An antibody Fv against peptide chain release factor 2

The binder covers a mostly helical surface of peptide chain release factor 2 from Sphingobacteriales. Tryptophans, leucines and a phenylalanine give this surface a hydrophobic character, with glutamates and glutamines among them and two acidic residues in a loop.

The target sequence, possibly one domain of the protein, is: MTYKEQYLYLKQKTADSYNLWIKAQNQLASDEDGFLNEQLWDNLEFSASDLQKSQNEFNKFCSIIRKGKFSAHDILGEQQACA

The starting Fv is: VH: QVQLVQSGAEVKKPGSSVKVSCKASGGPISAFGISWVRQAPGQGLEWMGWIYALLSETNYAQKFQGRVIITADESSNTAYMELNSLKSEDTAVYYCAKLRILFDPEKNTITIMAIKIWGQGTMVTVSS VL: DIVLTQTPLSLPVSLGDQASISCRSSQSLLNSNGYTLLHWYLQKPGQSPKLLIYKVSYRLSGVPDRFSGSGSGTDFTLKISRVEAEDLGVYFCSQSDEDNRITFGAGTKLELK

Predicted starting complex, target first:
Amino acid sequence: MTYKEQYLYLKQKTADSYNLWIKAQNQLASDEDGFLNEQLWDNLEFSASDLQKSQNEFNKFCSIIRKGKFSAHDILGEQQACA
Amino acid sequence: QVQLVQSGAEVKKPGSSVKVSCKASGGPISAFGISWVRQAPGQGLEWMGWIYALLSETNYAQKFQGRVIITADESSNTAYMELNSLKSEDTAVYYCAKLRILFDPEKNTITIMAIKIWGQGTMVTVSS
Amino acid sequence: DIVLTQTPLSLPVSLGDQASISCRSSQSLLNSNGYTLLHWYLQKPGQSPKLLIYKVSYRLSGVPDRFSGSGSGTDFTLKISRVEAEDLGVYFCSQSDEDNRITFGAGTKLELK
Repeated sequence: MTYKEQYLYLKQKTADSYNLWIKAQNQLASDEDGFLNEQLWDNLEFSASDLQKSQNEFNKFCSIIRKGKFSAHDILGEQQACA
Repeated sequence: QVQLVQSGAEVKKPGSSVKVSCKASGGPISAFGISWVRQAPGQGLEWMGWIYALLSETNYAQKFQGRVIITADESSNTAYMELNSLKSEDTAVYYCAKLRILFDPEKNTITIMAIKIWGQGTMVTVSS
Repeated sequence: DIVLTQTPLSLPVSLGDQASISCRSSQSLLNSNGYTLLHWYLQKPGQSPKLLIYKVSYRLSGVPDRFSGSGSGTDFTLKISRVEAEDLGVYFCSQSDEDNRITFGAGTKLELK
């Protein structure tokens, strides 16, 4: 997997985790009694944890790119996107 | 079910600092907010601030701005409250508490909905 | 910051009495999202506070139906229809505002005559 391919994969994985977290927010907000539903709150917190994992993985990858020496073909666009 | 367990009681001298810990179990601490609230002996509840680590947000009560630092350490699943330049008036029980937070993606804002789960409290006594 | 004024500060009762506790805010608690984030807590001696009533009137699971919350805008009330010994302690109202700052009322001590 190239650095560009890994970047795009991690970026998409983070976007997917964000969308699941937003879906959980909407479920809580749309139900009149949703705020009393402990399962909906548990689901929100699970999706938040999953989002954090995805963000941490992406940030770790971006840190490796910034610290490493890479070819101009592989790096200039990706480092700017990680900045 | 999330539980919050706080560090033990402390006795401090005026001018020193205290750092109280709040360890979460039953869920990752970054997934919810942690608020700190204190209660002087025989007095009411006083909000100090909160942290929401997922979004790297903090908020401090104006009274404590510049003296309080609230942090979260995801690897130990522990939040901390550090209060500097202690005075005798800072003698209180310090509570950490779990916040329920909603995020609004259209406004890109959060709303603190409630405090629900409280730690057991940590007594901090400041005396000469 | 929003000031919450509770009355009375001390409420002596006999068991079986009706109790009524007022919380008045310095400004309307209806926020721009349509929420009124006014809550009631009970703190029993030697214990951490416990959430009883969420968003003015919603009882949490396990809270007896003798507790009821009501109000809007700036005026809110917690009522206990028949006080039991387990209800004794200090009641606090709280709010979170548009800036996500939290304030508490001074508390109302419910105690035996």

Binder residues carry HC for the heavy chain or LC for the light chain, and residues with neither prefix belong to the target. Numbering is sequential along each chain. Every structure and outcome here reflects a computational model's view of the interface, not a laboratory measurement. Each mutant is built on the parent, the best design so far, and compared with it.

The first mutant combines HC S30N, HC R100I and HC F103S. In CDR-H1, HC S30 hydrogen-bonds to Q52. In CDR-H3, HC R100 forms a salt bridge with E38 and lies against W41, while HC F103 contacts Y18, W21 and I22 and bonds through its backbone to Q25. Under these mutations, interaction with the target is predicted to be strongly disfavoured, and the parent stays. The model cannot place the mutant reliably, so its contacts are unknown. Removing both a charge and an aromatic ring from CDR-H3 is a plausible cause.

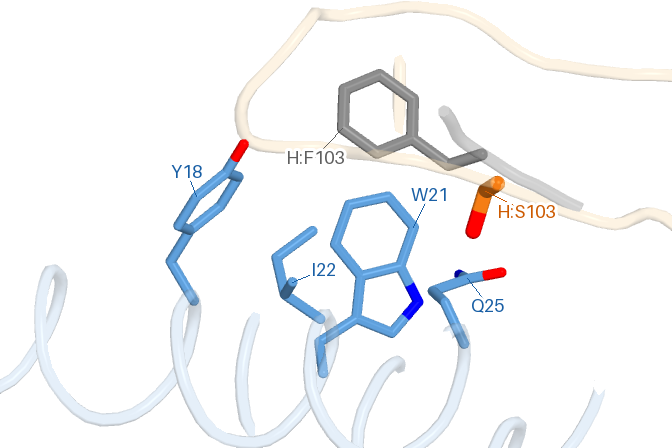
HC F103S, laid onto the parent's pose near Y18, W21, I22 and Q25, with the old side chain gray, the new one orange and target residues blue. Here and below, any dashes link polar atoms that lie close in one sampled model; the text goes by what most predictions agree on, which may be fewer bonds.

Next come HC R100N, HC K116H and LC Y58F. Both heavy-chain residues pair with E38, and LC Y58 in CDR-L2 rests on L36. Once these mutations are made, the binder is expected to grip more loosely than the parent. HC N100 still touches W41 and LC F58 still touches L36, but both salt bridges vanish and HC L102 leaves L28. Leaving E38 without a positive partner probably contributes.

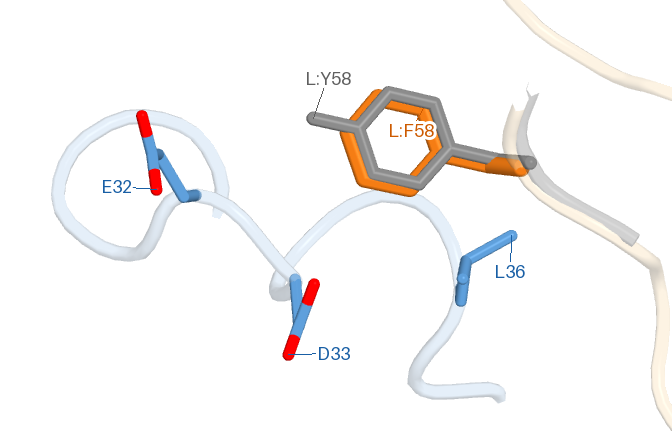
LC Y58F beside E32, D33 and L36.

Now take HC R100V with HC M113Y. The arginine contacts E38 and W41, and the methionine, also in CDR-H3, lies against F35 and W41. This mutant's predicted affinity is far lower than the parent's. No dependable pose emerges, so lost charge and crowding by the rigid tyrosine are only candidate explanations.

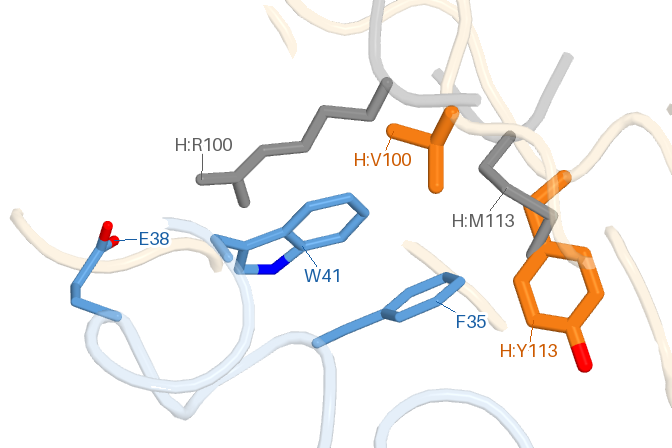
HC R100V and HC M113Y with F35, E38 and W41.

HC L102G and HC K116I change a CDR-H3 leucine that touches L28, F35 and W41, and the lysine paired with E38. As long as both are included, the binder is predicted to underperform the parent. The glycine holds no stable contact and the isoleucine only grazes E38. HC S30 also loses its bond to Q52, and HC F103 its contact with Y18. Glycine likely leaves a hydrophobic gap and loosens the loop.

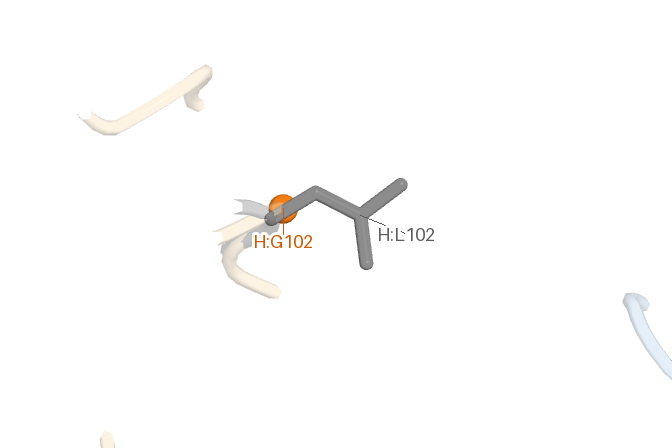
HC L102G, with the parent laid onto the mutant's pose and no target residue near enough to draw.

Consider HC S30F with LC R101T. The serine touches and hydrogen-bonds to Q52, while the CDR-L3 arginine has no lasting target contact. Predicted binding surpasses that of the parent, and this mutant becomes the new parent. HC F30 lies against Q52 without the hydrogen bond, HC A31 gains contact with S49, and LC T101 stays off the target. A broad ring may suit the glutamine better than a small hydroxyl does, although neither mutation is tested alone.

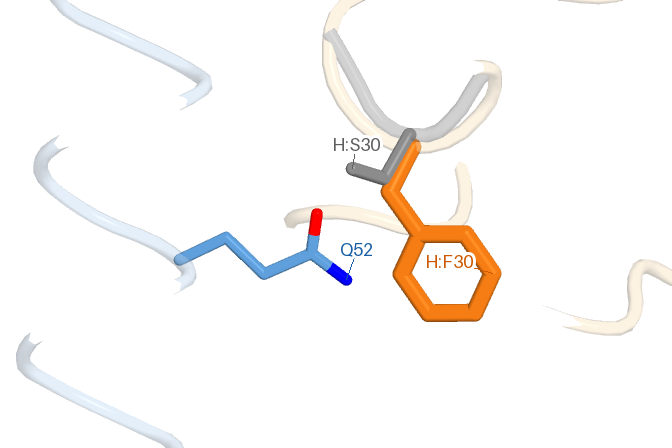
HC S30F next to Q52.

HC P28S and HC A31G both fall in CDR-H1, where the proline touches S49 and the alanine touches E45, A48 and S49. Applied to this binder, the pair is predicted to be beneficial, and both are carried forward. The new residues only brush the same partners, so added contact cannot explain the gain. Perhaps a more flexible loop settles more comfortably against the helix.

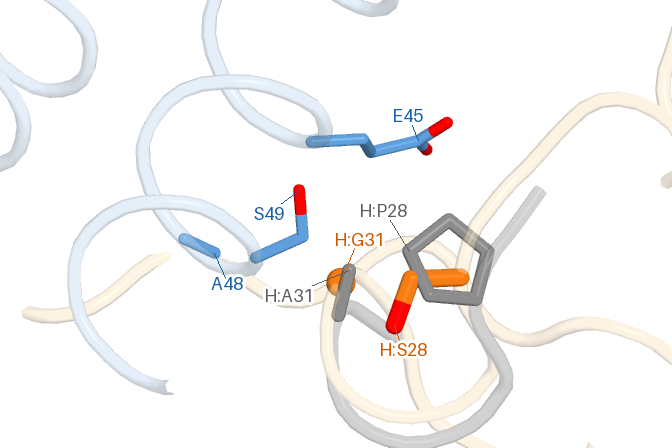
HC A31G and HC P28S facing E45, A48 and S49.

The next mutant carries HC L54R, LC Y35S and LC Y54N. HC L54 in CDR-H2 contacts W21, A48, L51 and Q52, while LC Y35 in CDR-L1 and framework residue LC Y54 both touch F35. Under these mutations, the modelled interaction is essentially unaffected, and the parent stays. HC R54 keeps A48 and L51 and hydrogen-bonds to Q52, but it and HC L55 lose W21. LC S35 lets go of F35, which LC N54 retains and LC Y58 picks up, and HC R100 gains a salt bridge to E45. Gains and losses seem to cancel.

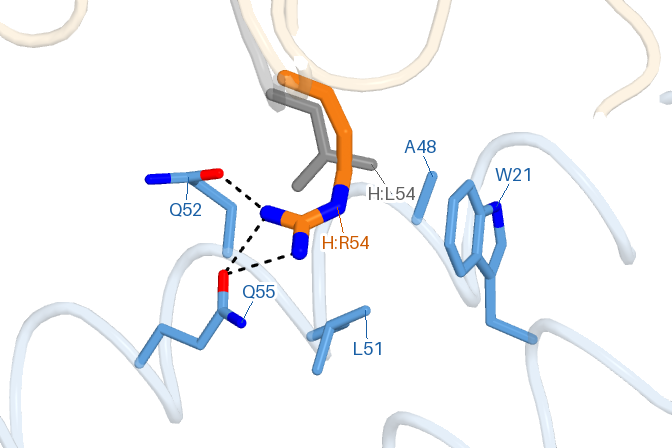
HC L54R among W21, A48, L51, Q52 and Q55.

HC M113I and LC Y58K replace the methionine on F35 and W41 and a tyrosine that, in this parent, touches L36 and hydrogen-bonds to E32. Once they are made, the binder is expected to grip about as tightly as the parent, which is retained. The isoleucine keeps both aromatic partners, and the lysine keeps L36 while forming a salt bridge with D33. This looks like an even exchange of polar contacts.

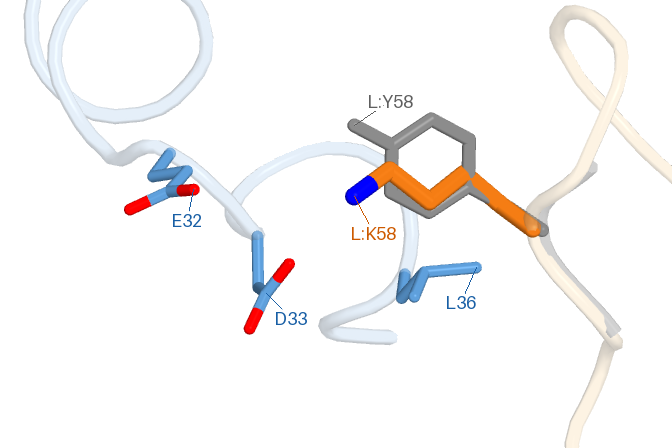
LC Y58K with E32, D33 and L36.

Now consider HC F32I and HC Y52N. The CDR-H1 phenylalanine rests on E45, and the tyrosine only skims W21 and A48. The mutant's computed affinity is much lower than the parent's. HC I32 still contacts E45, HC N52 has no stable contact, and HC L55 loses W21. These modest changes hardly explain so large a drop. One or both rings may help shape the loops.

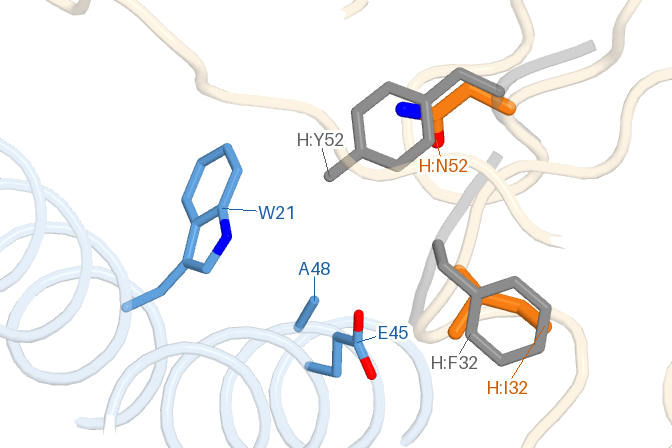
HC F32I and HC Y52N near W21, E45 and A48.

HC G31H and HC I101F enlarge two residues in light contact, the glycine with E45, A48 and S49, and the CDR-H3 isoleucine with Q25, W41 and L44. With both included, the binder is predicted to fall far short of the parent. HC H31 presses on A48 and S49 and bonds to Q52, while HC F101 remains peripheral. HC L54 loses L51, and framework residue HC E74 switches its hydrogen bond from N56 to Q52. The histidine may be gaining its contacts by displacing its neighbours.

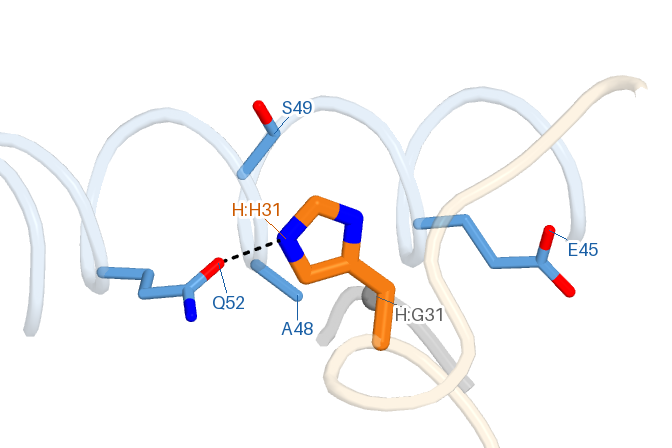
HC G31H against E45, A48, S49 and Q52.

HC S28N and LC Y54W alter a serine that grazes S49 and a tyrosine that lies on F35. Modelled binding resembles that of the parent, so neither is kept. The asparagine meets S49 more fully, the tryptophan covers F35 and L36, and HC E74 gains Q52, but LC K55 loses F35. The added contact apparently brings little net benefit.

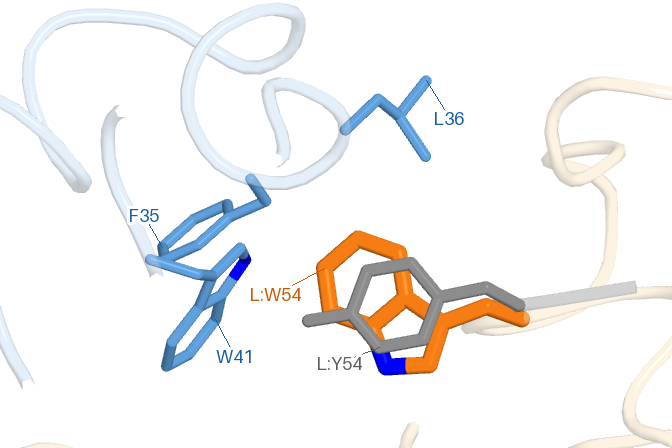
LC Y54W beside F35, L36 and W41.

HC I101V, HC M113P and HC K116V all lie in CDR-H3. The isoleucine skims Q25, W41 and L44, the methionine contacts F35 and W41, and the lysine pairs with E38. Applied together, they are predicted to be neutral, and the parent stays. HC V101 keeps its faint contacts, HC P113 only brushes W41, HC V116 makes no stable contact, and HC E74 gains a bond to Q52. The lysine's salt bridge thus seems dispensable here, perhaps because HC R100 still serves E38.

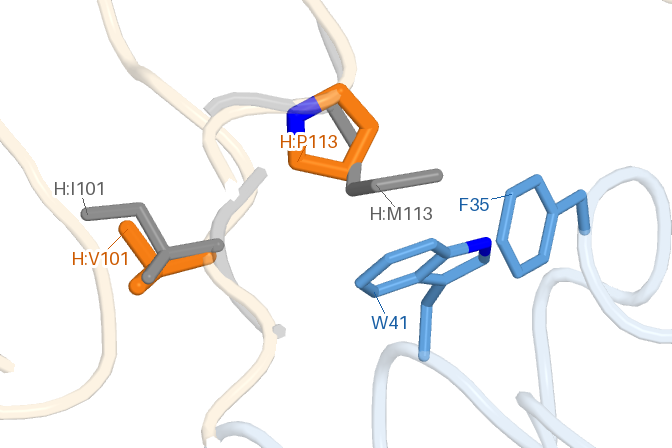
HC I101V and HC M113P with F35 and W41.

Next are HC L54F, HC K98N and HC F103Y. The leucine touches W21, A48, L51 and Q52, the CDR-H3 lysine forms a salt bridge with E45, and the phenylalanine contacts W21, I22 and, through its backbone, Q25. Under these mutations, the predicted interaction is disfavoured. Both new rings keep their positions' contacts, but HC N98 scarcely reaches E45 and HC L55 loses W21. The missing salt bridge is a likely cause, though extra bulk may share the blame.

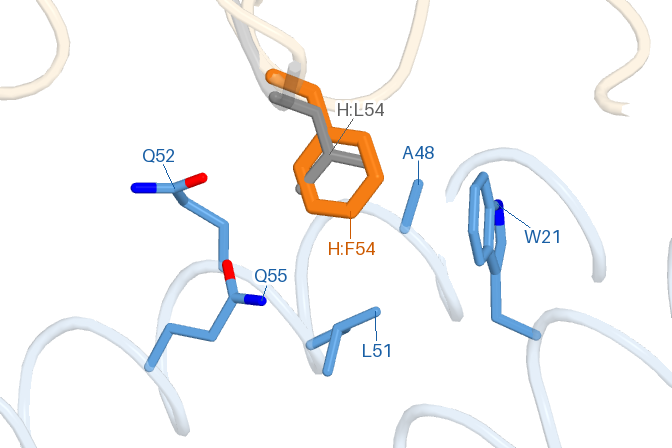
HC L54F among W21, A48, L51, Q52 and Q55.

HC M113P is now paired with LC Y58K, replacing the methionine on F35 and W41 and the tyrosine on E32 and L36. Once both are made, the binder is expected to hold the target more loosely than the parent does. The proline touches both aromatics and HC R100 gains E45, while LC K58 pairs with D33 but lacks the L36 contact. Each mutation has appeared in a neutral mutant, so the cost seems to depend on context, possibly through that missing contact.

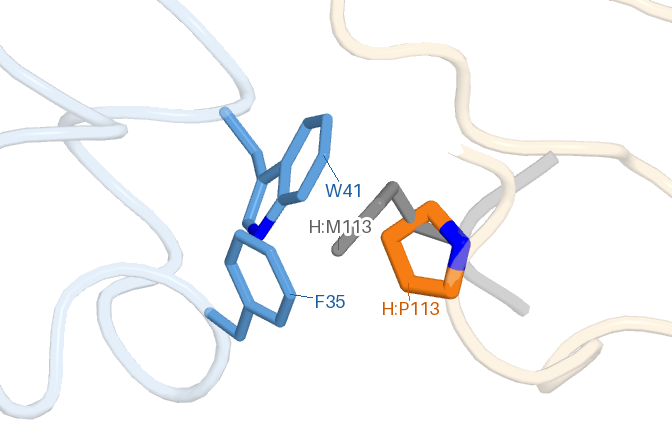
HC M113P next to F35 and W41.

LC Y58H and LC R59K change adjacent CDR-L2 residues. The tyrosine bonds to E32 and rests on L36, which the arginine just reaches. This mutant's predicted affinity is about the same as the parent's, and it is not adopted. The histidine keeps L36 but loses E32, and the lysine still grazes L36. The tyrosine's hydrogen bond therefore appears to contribute little.

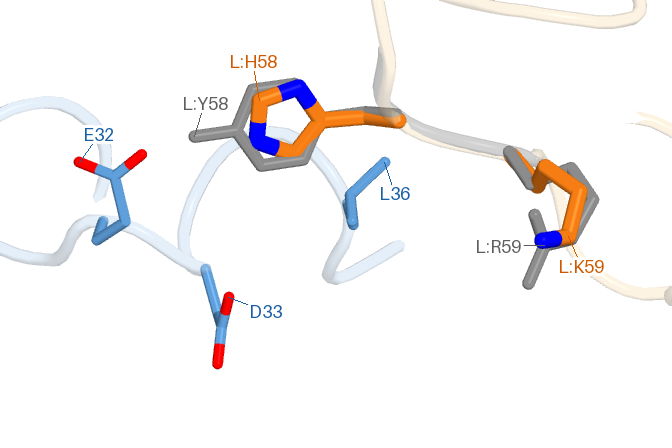
LC Y58H and LC R59K near E32, D33 and L36.

HC I101F and LC Y54L replace the isoleucine that skims Q25, W41 and L44 and the tyrosine on F35. As long as both are included, the binder is predicted to track the parent closely, so the parent stays. HC F101 brushes W41 and L44, LC L54 contacts F35 and L36, and HC R100 gains E45. Since the phenylalanine is tolerated here, HC G31H becomes the likelier cause of the large loss when those two were paired.

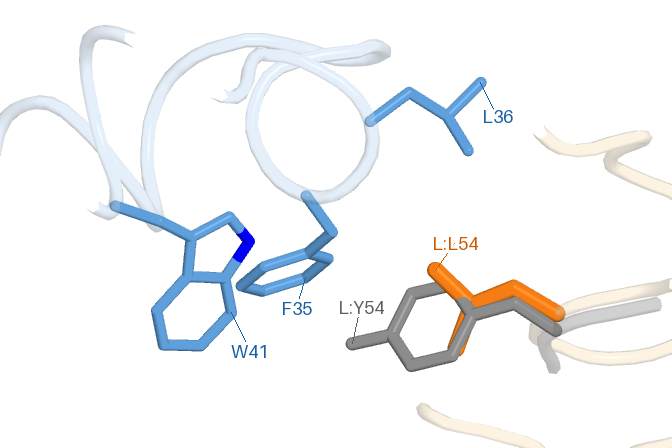
LC Y54L beside F35, L36 and W41.

Now HC M113I, LC Y54L and LC Y58K come together. The old residues touch F35 and W41, F35 alone, and E32 and L36, respectively. Predicted binding surpasses that of the parent, and all three are kept. HC I113 holds F35 and W41, LC L54 spans F35 and L36, and LC K58 pairs with D33 while touching L36. LC K55 also gains a hydrogen bond to the backbone of E32. The same mutant without LC Y54L is neutral, so the leucine makes the difference in this setting, perhaps by letting CDR-L2 settle against the acidic loop.

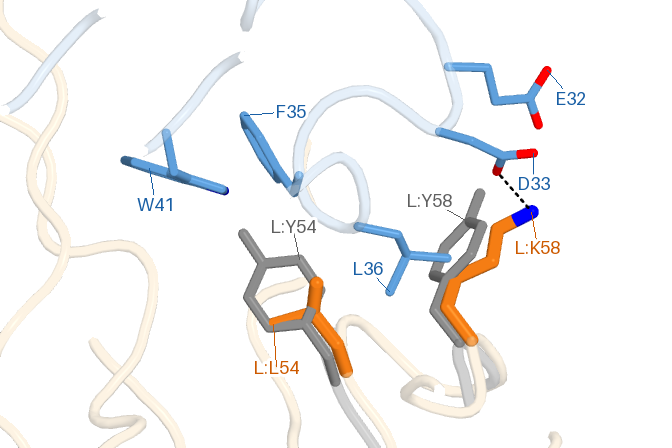
LC Y58K and LC Y54L with E32, D33, F35, L36 and W41.

This last mutant is the best design overall and is predicted to bind far better than the starting Fv. It carries HC P28S, HC S30F, HC A31G, HC M113I, LC Y54L, LC Y58K and LC R101T.

Its sequence is: VH: QVQLVQSGAEVKKPGSSVKVSCKASGGSIFGFGISWVRQAPGQGLEWMGWIYALLSETNYAQKFQGRVIITADESSNTAYMELNSLKSEDTAVYYCAKLRILFDPEKNTITIIAIKIWGQGTMVTVSS VL: DIVLTQTPLSLPVSLGDQASISCRSSQSLLNSNGYTLLHWYLQKPGQSPKLLILKVSKRLSGVPDRFSGSGSGTDFTLKISRVEAEDLGVYFCSQSDEDNTITFGAGTKLELK

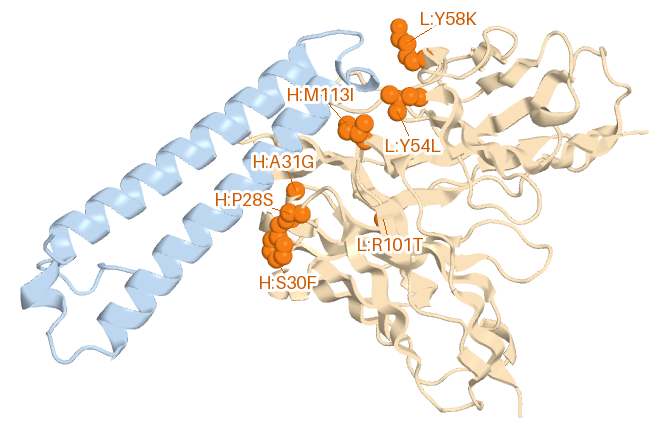
The final complex, with the target pale blue, the binder pale orange and side chains that differ from the start as orange spheres.

Against this target, the predictions favour a hydrophobic CDR-H3 flanked by positive charge. HC L102 covers L28, F35 and W41, and HC F103 covers Y18, W21 and I22. HC R100 and HC K98 meet the glutamates E38 and E45, while HC K116 seems less important. Around F35 and L36, the favoured combination is aliphatic side chains at HC 113 and LC 54 with a lysine at LC 58 reaching D33. Along the helix from E45 to Q52, it is phenylalanine at HC 30, small residues at HC 28 and HC 31, and the original leucine at HC 54.

The predictions argue against removing the charge at HC 98 or HC 100, shrinking HC 102 or HC 103, adding a bulky ring at HC 31 or HC 113, and stripping the rings from HC 32 and HC 52 together. Each of these warnings rests on combined mutations, so the share owed to any single position remains an inference.